# Mutations in a minibinder against an IS200/IS605 family transposase

The target was an IS200/IS605 family transposase from the Bacteroidota/Chlorobiota group.

Target sequence: MSFVKIWIHLVFATKDRQPLLVQNVRYQIHKHIMENCKAKGIFLQAINGHTDHIHCLISLGKDQNIAKVSQLIKGESSLWINKTKLIGKQFSWQDDYFTVSVSESQVSTVISYINNQENHHQKKSFNEEVEEFMTRYGWQYVNN

Starting minibinder: MNIFEYNRLFQDVLYDIAAKHNGIDVDMHISKDKKSLIVTPIDELSKKILKEIEKEFERRLAQ

A model of the two together, with the target as the first chain:
Amino acid sequence: MSFVKIWIHLVFATKDRQPLLVQNVRYQIHKHIMENCKAKGIFLQAINGHTDHIHCLISLGKDQNIAKVSQLIKGESSLWINKTKLIGKQFSWQDDYFTVSVSESQVSTVISYINNQENHHQKKSFNEEVEEFMTRYGWQYVNN
Amino acid sequence: MNIFEYNRLFQDVLYDIAAKHNGIDVDMHISKDKKSLIVTPIDELSKKILKEIEKEFERRLAQ
Repeated sequence: MSFVKIWIHLVFATKDRQPLLVQNVRYQIHKHIMENCKAKGIFLQAINGHTDHIHCLISLGKDQNIAKVSQLIKGESSLWINKTKLIGKQFSWQDDYFTVSVSESQVSTVISYINNQENHHQKKSFNEEVEEFMTRYGWQYVNN
Repeated sequence: MNIFEYNRLFQDVLYDIAAKHNGIDVDMHISKDKKSLIVTPIDELSKKILKEIEKEFERRLAQ
């Protein structure tokens, strides 16, 4: 029996970072993503976000890949949002997304980071958050 | 049940109930000793809804 433990922090944003995910809409979207992940066998440990982006912590299965998992989450949710007219205009995610692996020792820290995306303090912009993330983990932006 | 399973179950309950309301705003974090999930409501509406979430969470824990 193989033992596989791979944690992925996935971040994706609304197209042009439009602040469309107002609180009630946001939680309906988070709930739908959680349900779809369960149905698709994607282990979603934590999900949260703000008005223009979503954070997911995923335990990646041995037969899964990041690109397919990201497509299943982003593609299905945008279709559902548009079908239900949840946002009242044509909705799409930004094509780009960001992923980083998470060591087992850092999982609880990342869970807490994800859980605190909506707090009573003013939050940094999405761009500022990404810049700090890249600096902290030492990786460079890669165009697809 | 470890703290990661606790967090996942709490998020399931949170989003099930939050989807029925005009939103809820809470801060959540796992304590440094990894023994507690700490949840703090941001406003009075969230405090009321959080009580509903906590009741349902305890109910599912007892299953």

All structures and binding effects here were computed, and experiments would be needed to confirm them.

## D27T

The first variant put threonine at binder Asp27, a first-strand residue that only grazed target Asn116 and Asn119. Predicted binding was essentially unchanged, and the starting design remained the incumbent. Threonine brushed the same two residues, suggesting that the charge contributed little.

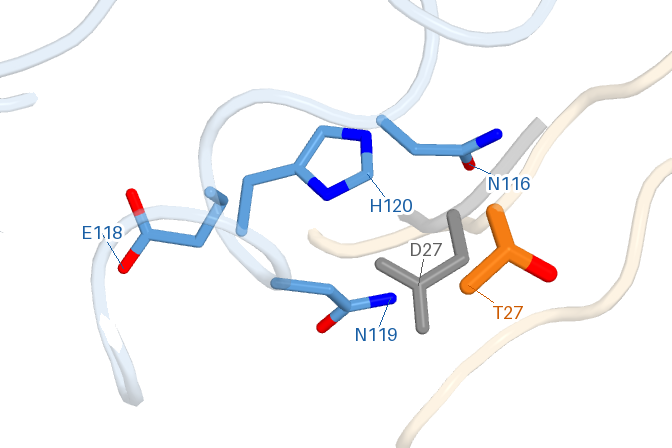
D27T near target Asn116, Glu118, Asn119 and His120, with the old side chain gray, the new one orange and target residues blue. Each close-up shows one of several predicted models, with close polar atoms joined by dashes; the text goes by what most predictions agree on, which may be fewer bonds.

## N7I

Isoleucine replaced Asn7 in the binder's first helix, where it lay against target Ile111 and hydrogen-bonded to Asn115. Predicted affinity decreased sharply, so Asn7 stayed. The variant could not be placed reliably on the target. Isoleucine's side chain cannot hydrogen-bond, and its branching may also have fitted poorly.

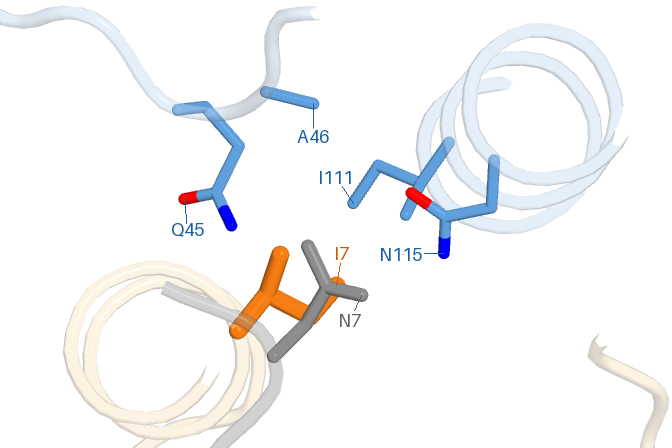
N7I overlaid on the incumbent's pose, with target Gln45, Ala46, Ile111 and Asn115.

## D27E

Binder Asp27, at the fringe of target Asn116 and Asn119, was lengthened to glutamate. The modelled interaction held about level, and the incumbent stood. The extra reach found no new partner, leaving the same glancing contacts.

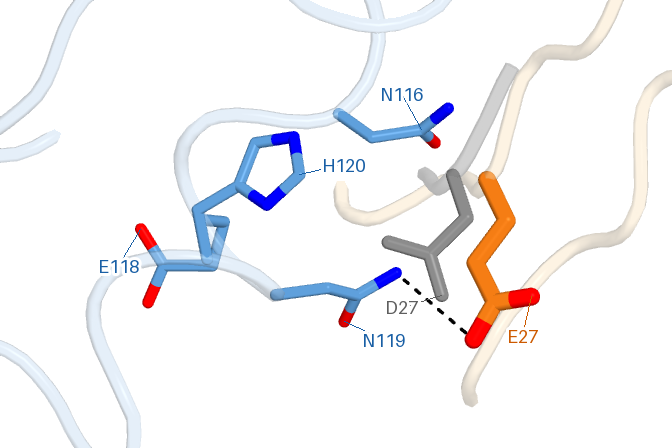
D27E beside target Asn116, Glu118, Asn119 and His120.

## F4S+Q11M

Two residues of the binder's first helix changed together. Phe4 rested on target Val107, Ser108 and Ile111, with its backbone bonded to Gln45. Binder Gln11 lay against target Ala46 and Ile47, hydrogen-bonding to Asn115 and the Ile47 backbone. The pair was predicted to destabilize the complex severely and was dropped. No dependable binding mode emerged, and the loss of either the aromatic ring or the amide could have been responsible.

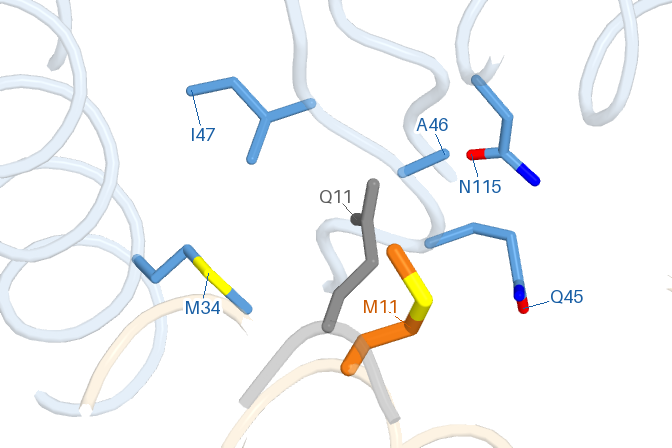
Q11M from the double variant, overlaid on the incumbent's pose near target Ala46, Ile47 and Asn115.

## D16W+D25Q

Tryptophan replaced binder Asp16, which formed a salt bridge from the first helix to target Lys31 but sat near Glu35. Glutamine replaced Asp25, a binder loop residue touching target Glu118. Predicted binding was weaker, so both aspartates stayed. The new contacts were uncertain. Losing the salt bridge or adding a bulky ring may have outweighed any relief of charge repulsion, though neither mutation was tested alone.

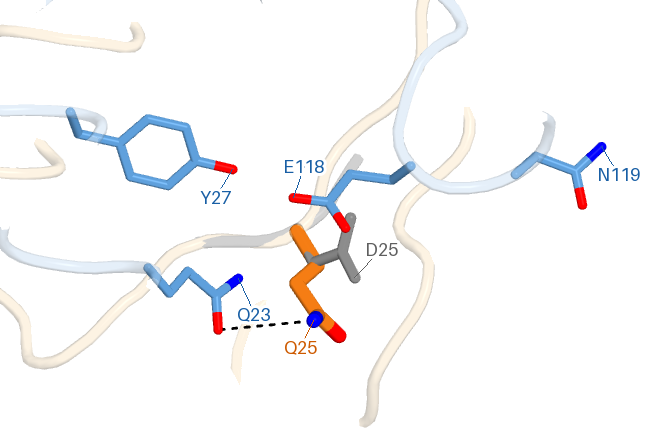
D25Q with target Gln23, Tyr27, Glu118 and Asn119.

## I24V+D27G

Binder Ile24, whose loop backbone hydrogen-bonded to target Gln23 and Tyr27, became valine, while the peripheral binder Asp27 became glycine. Predicted affinity hardly moved, and neither mutation was kept. Val24 retained only the Tyr27 bond, and Gly27 skimmed target Asn115 and Asn116. Binder Asn22 and His29 gained contacts with target Asn24 and Ser112, respectively, perhaps offsetting the lost bond.

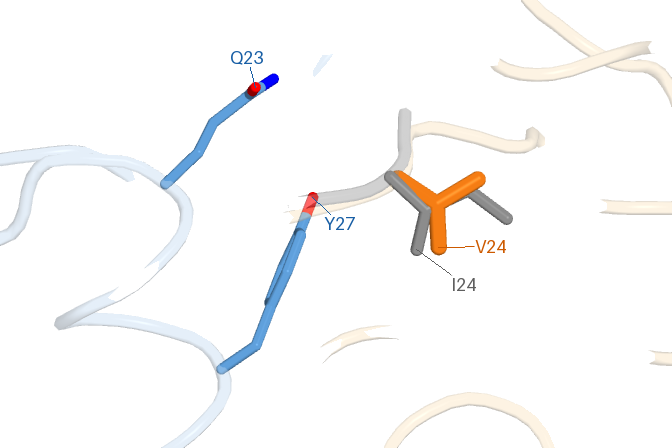
I24V beside target Gln23 and Tyr27.

## I30H

Histidine took the place of Ile30, which reached from the binder's first strand to target Ser108 and Ile111 and bonded through its backbone to Ser112. The modelled interaction became much weaker, and Ile30 was retained. There was no trustworthy pose to inspect, but a flat, polar ring probably suited this patch of target helix less well than an aliphatic side chain.

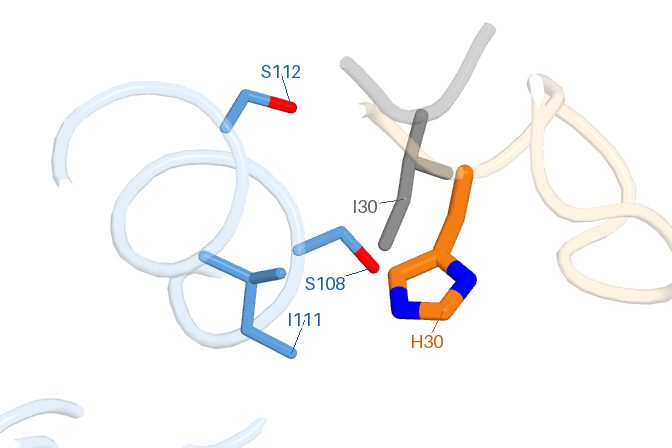
I30H with target Ser108, Ile111 and Ser112.

## R8E+N22D

This variant introduced two acids into the binder. Arg8, in the first helix, lay on target Phe43 and hydrogen-bonded to the Leu44 backbone, while Asn22 in the loop scarcely reached target Gln23 and Asn24. A large decrease in predicted affinity ruled the pair out. The binder's placement was unresolved. Glutamate cannot donate a hydrogen bond to a backbone carbonyl as arginine can, which is a plausible cause, although N22D may have contributed.

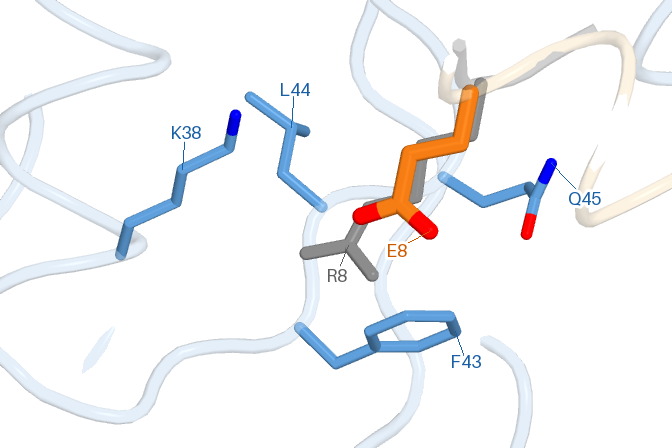
R8E near target Lys38, Phe43, Leu44 and Gln45.

## Q11M

Here methionine alone replaced binder Gln11, the hydrogen-bond partner of target Asn115 and the Ile47 backbone. Predicted binding was far weaker, and the incumbent stood. With no reliable pose again, this mutation was enough to reproduce the result of F4S+Q11M, leaving the effect of F4S unknown. Methionine is close to glutamine in size, so the missing amide was the likely problem.

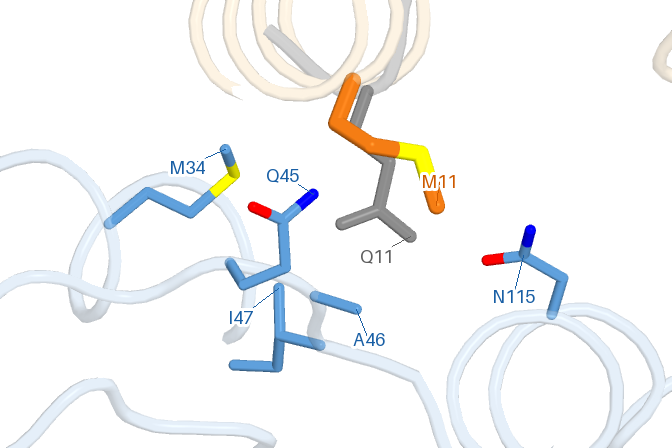
Q11M overlaid on the incumbent's pose, with target Met34, Gln45, Ala46, Ile47 and Asn115.

## D12S

Asp12, on the binder's first helix, touched target Met34 and formed a salt bridge with Lys38. Changing it to serine was predicted to stabilize the complex, and this variant became the incumbent. Ser12 made only faint contact with Met34 and had no salt bridge, while binder Asp25 gained a hydrogen bond to target Tyr27. The local contacts did not explain the gain, though an exposed salt bridge may barely repay the cost of desolvating its charges.

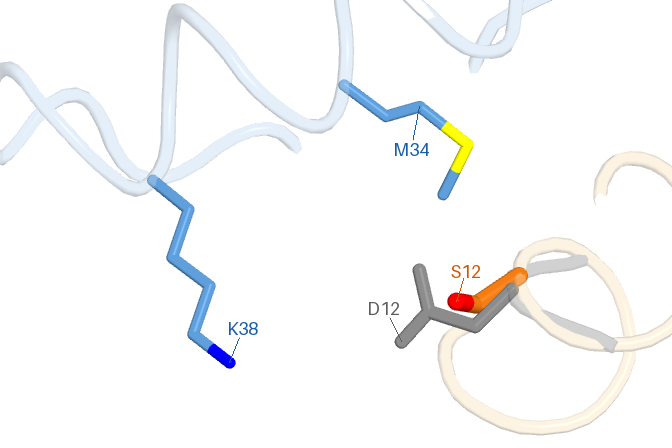
D12S beside target Met34 and Lys38.

## Q11A

On the new incumbent, binder Gln11 still contacted target Ala46, Ile47 and Asn115, and it was trimmed to alanine. The modelled interaction weakened greatly, so glutamine stayed. No convincing arrangement of the complex was found. Neither a long nor a short nonpolar side chain had served here, which again pointed to the amide's hydrogen bonds.

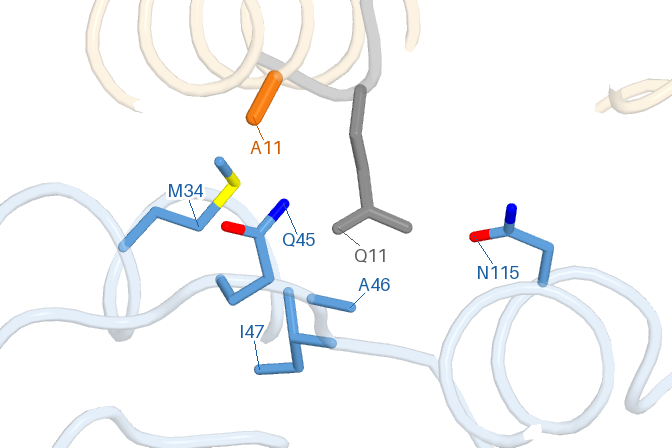
Q11A overlaid on the incumbent's pose, among target Met34, Gln45, Ala46, Ile47 and Asn115.

## A19N

Asparagine replaced Ala19, late in the binder's first helix and in light contact with target Tyr27, Gln28 and Lys31. Predicted affinity decreased, and alanine was kept. Asn19 settled against Tyr27 and Gln28 and hydrogen-bonded to the Gln28 backbone. However, binder Tyr15 lost its contact with target Lys31, and binder Asp25 its bond to target Tyr27. The larger residue seemed to gain contacts at its neighbours' expense.

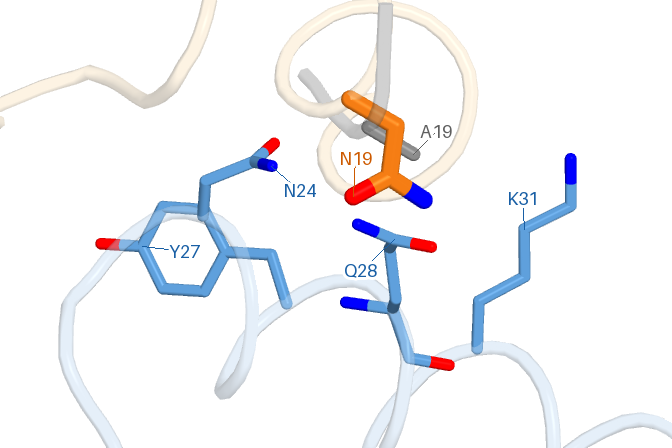
A19N with target Asn24, Tyr27, Gln28 and Lys31.

## I24L+F57V

Binder Ile24, bonded through its backbone to target Gln23 and Tyr27, became leucine. Phe57, in the binder's second helix and without lasting target contact, became valine. Predicted binding was stronger, and both mutations joined D12S in the incumbent. In this model Leu24 kept only the Gln23 bond, binder Asn7 left target Ile111, and binder Asp25 lost its bond to target Tyr27. These losses offered no explanation, and neither mutation could be credited separately.

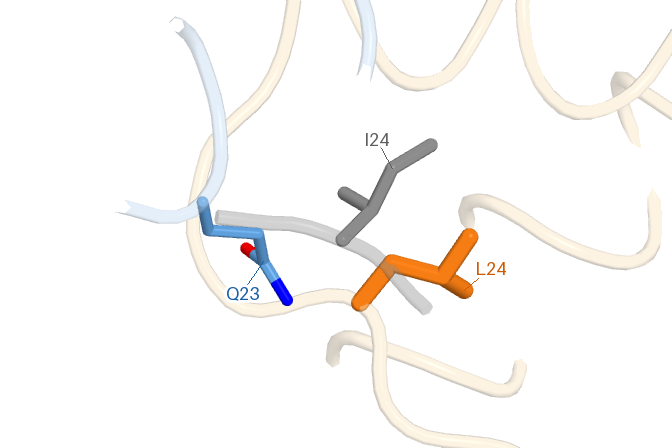
I24L beside target Gln23.

## N7H+D16E

Histidine replaced binder Asn7, which now held only its hydrogen bond to target Asn115. Glutamate replaced binder Asp16, still paired with target Lys31 and near Glu35. Predicted affinity increased, making this variant the incumbent.

His7 kept the Asn115 bond, added bonds to the side chain and backbone of target Gln45, and nestled against Ala46 and Ile111. Glu16 touched Lys31 with neither the salt bridge nor the close approach to Glu35. Binder Gln11 exchanged its Asn115 bond and Ile47 packing for a bond to the target's Gln45 backbone and contact with Met34. A ring able both to pack and to hydrogen-bond was a plausible source of the gain, but D16E may have shared in it.

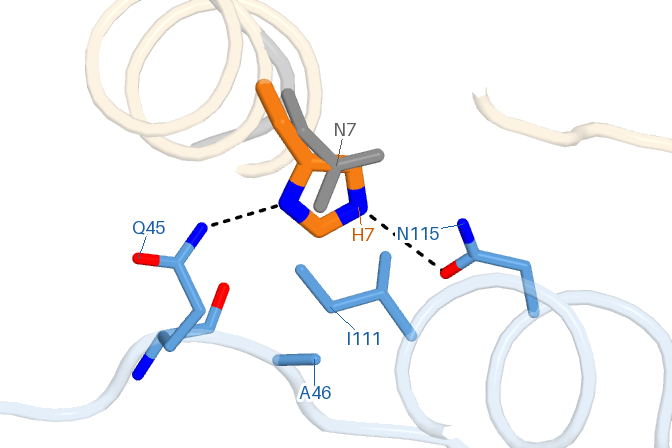
N7H among target Gln45, Ala46, Ile111 and Asn115.

## Y15S

Serine replaced Tyr15 in the binder's first helix. The ring had lain among target Tyr27, His30, Lys31, Met34 and Ile47, with hydrogen bonds to His30, Asn48 and the Ile47 backbone. The mutation was predicted to destabilize the complex greatly and was discarded. Its pose was uncertain, but serine was presumably too short to fill that space or carry a hydroxyl to the same partners.

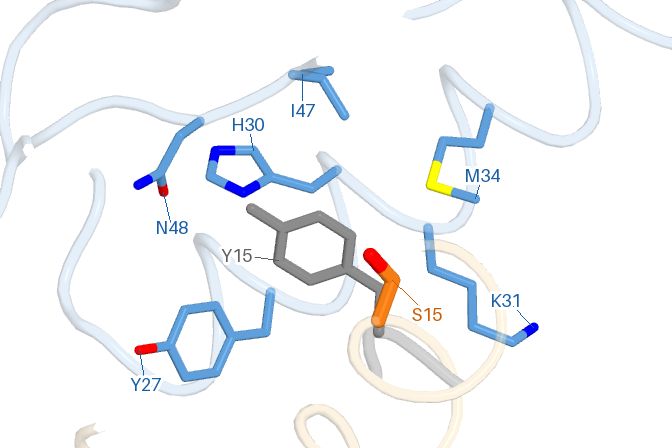
Y15S overlaid on the incumbent's pose, with target Tyr27, His30, Lys31, Met34, Ile47 and Asn48.

## Y15Q+L24N

Binder Tyr15, seated in that same pocket, became glutamine. Binder Leu24, whose backbone bonded to both target Gln23 and Tyr27 in this incumbent, became asparagine. Predicted binding was much weaker, and neither change was carried forward. No well-defined complex resulted. Glutamine can hydrogen-bond but lacks tyrosine's broad ring, so the result fitted a need for aromatic packing, although L24N could have added to the loss.

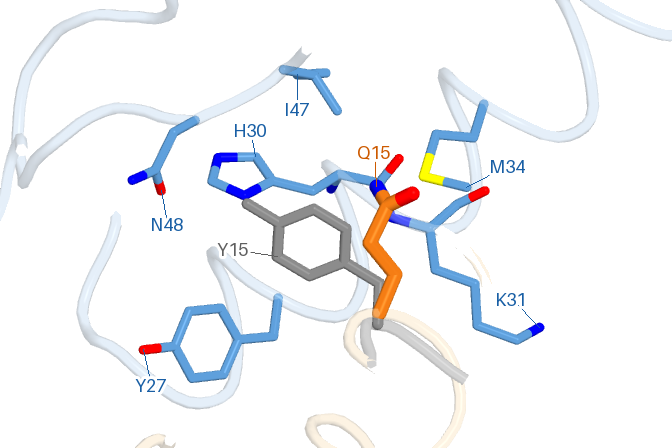
Y15Q overlaid on the incumbent's pose, with target Tyr27, His30, Lys31, Met34, Ile47 and Asn48.

## H7N+G23S

Binder His7, which bridged target Gln45 and Asn115 and touched Ala46 and Ile111, reverted to asparagine. Serine replaced Gly23, a binder loop residue whose backbone bonded to target Gln23. The modelled interaction got far weaker, leaving the incumbent in place.

Asn7 held only Asn115, and Ser23 merely brushed target Gln23 and Tyr27. Binder Gln11 regained its Ile47 packing and Asn115 bond but lost the Gln45 bond, while binder Leu24 came to rest on target Tyr27. Losing the histidine bridge probably mattered. Earlier incumbents had tolerated Asn7, however, so serine may also have disturbed a loop shape suited to glycine.

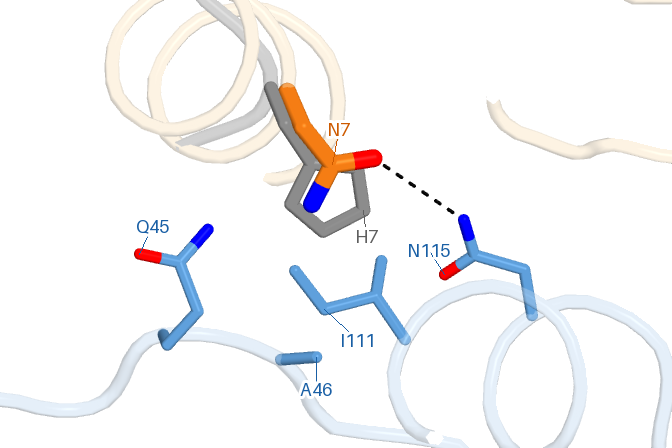
H7N among target Gln45, Ala46, Ile111 and Asn115.

## D12S+I24L+F57V+N7H+D16E

The best design overall carried these five mutations. Its predicted binding was far stronger than that of the start, and its interface was modelled with confidence.

Final sequence: MNIFEYHRLFQSVLYEIAAKHNGLDVDMHISKDKKSLIVTPIDELSKKILKEIEKEVERRLAQ

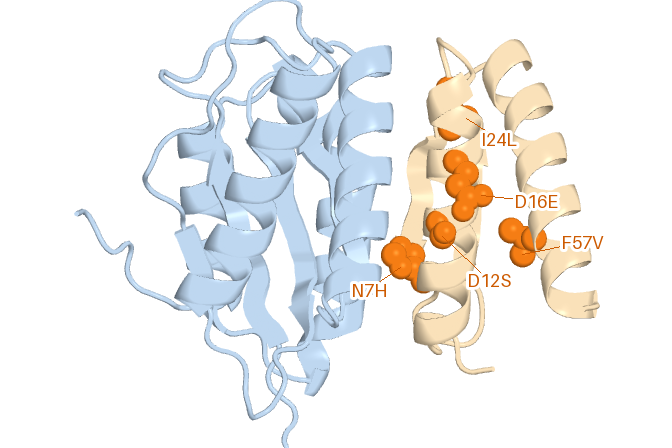
The whole final complex, with the target pale blue, the binder pale orange and side chains that differ from the start as orange spheres.

## What this target wants from a binder

The predictions favored a first helix that combined packing with hydrogen bonds to the target backbone from Leu44 to Ile47. On the binder, that meant a hydroxyl-bearing aromatic ring at Tyr15 and an amide at Gln11. It probably also meant a polar ring at His7 and a long hydrogen-bond donor at Arg8, though both were judged only in double variants. Hydrophobic Ile30 and Phe4 of the binder covered the target helix around Ser108 and Ile111, with firmer evidence for Ile30.

At the edges, the models favored a small residue at binder position 19, serine over aspartate at 12, and a Gly23 and Leu24 loop offering its backbone to target Gln23 and Tyr27. Binder position 27 tolerated every residue tried, and the salt bridges to target Lys31 and Lys38 appeared dispensable. The binder changes to avoid, on these predictions, were nonpolar replacements at 7 or 11, a polar ring at 30, and removal of the aromatic ring at 15.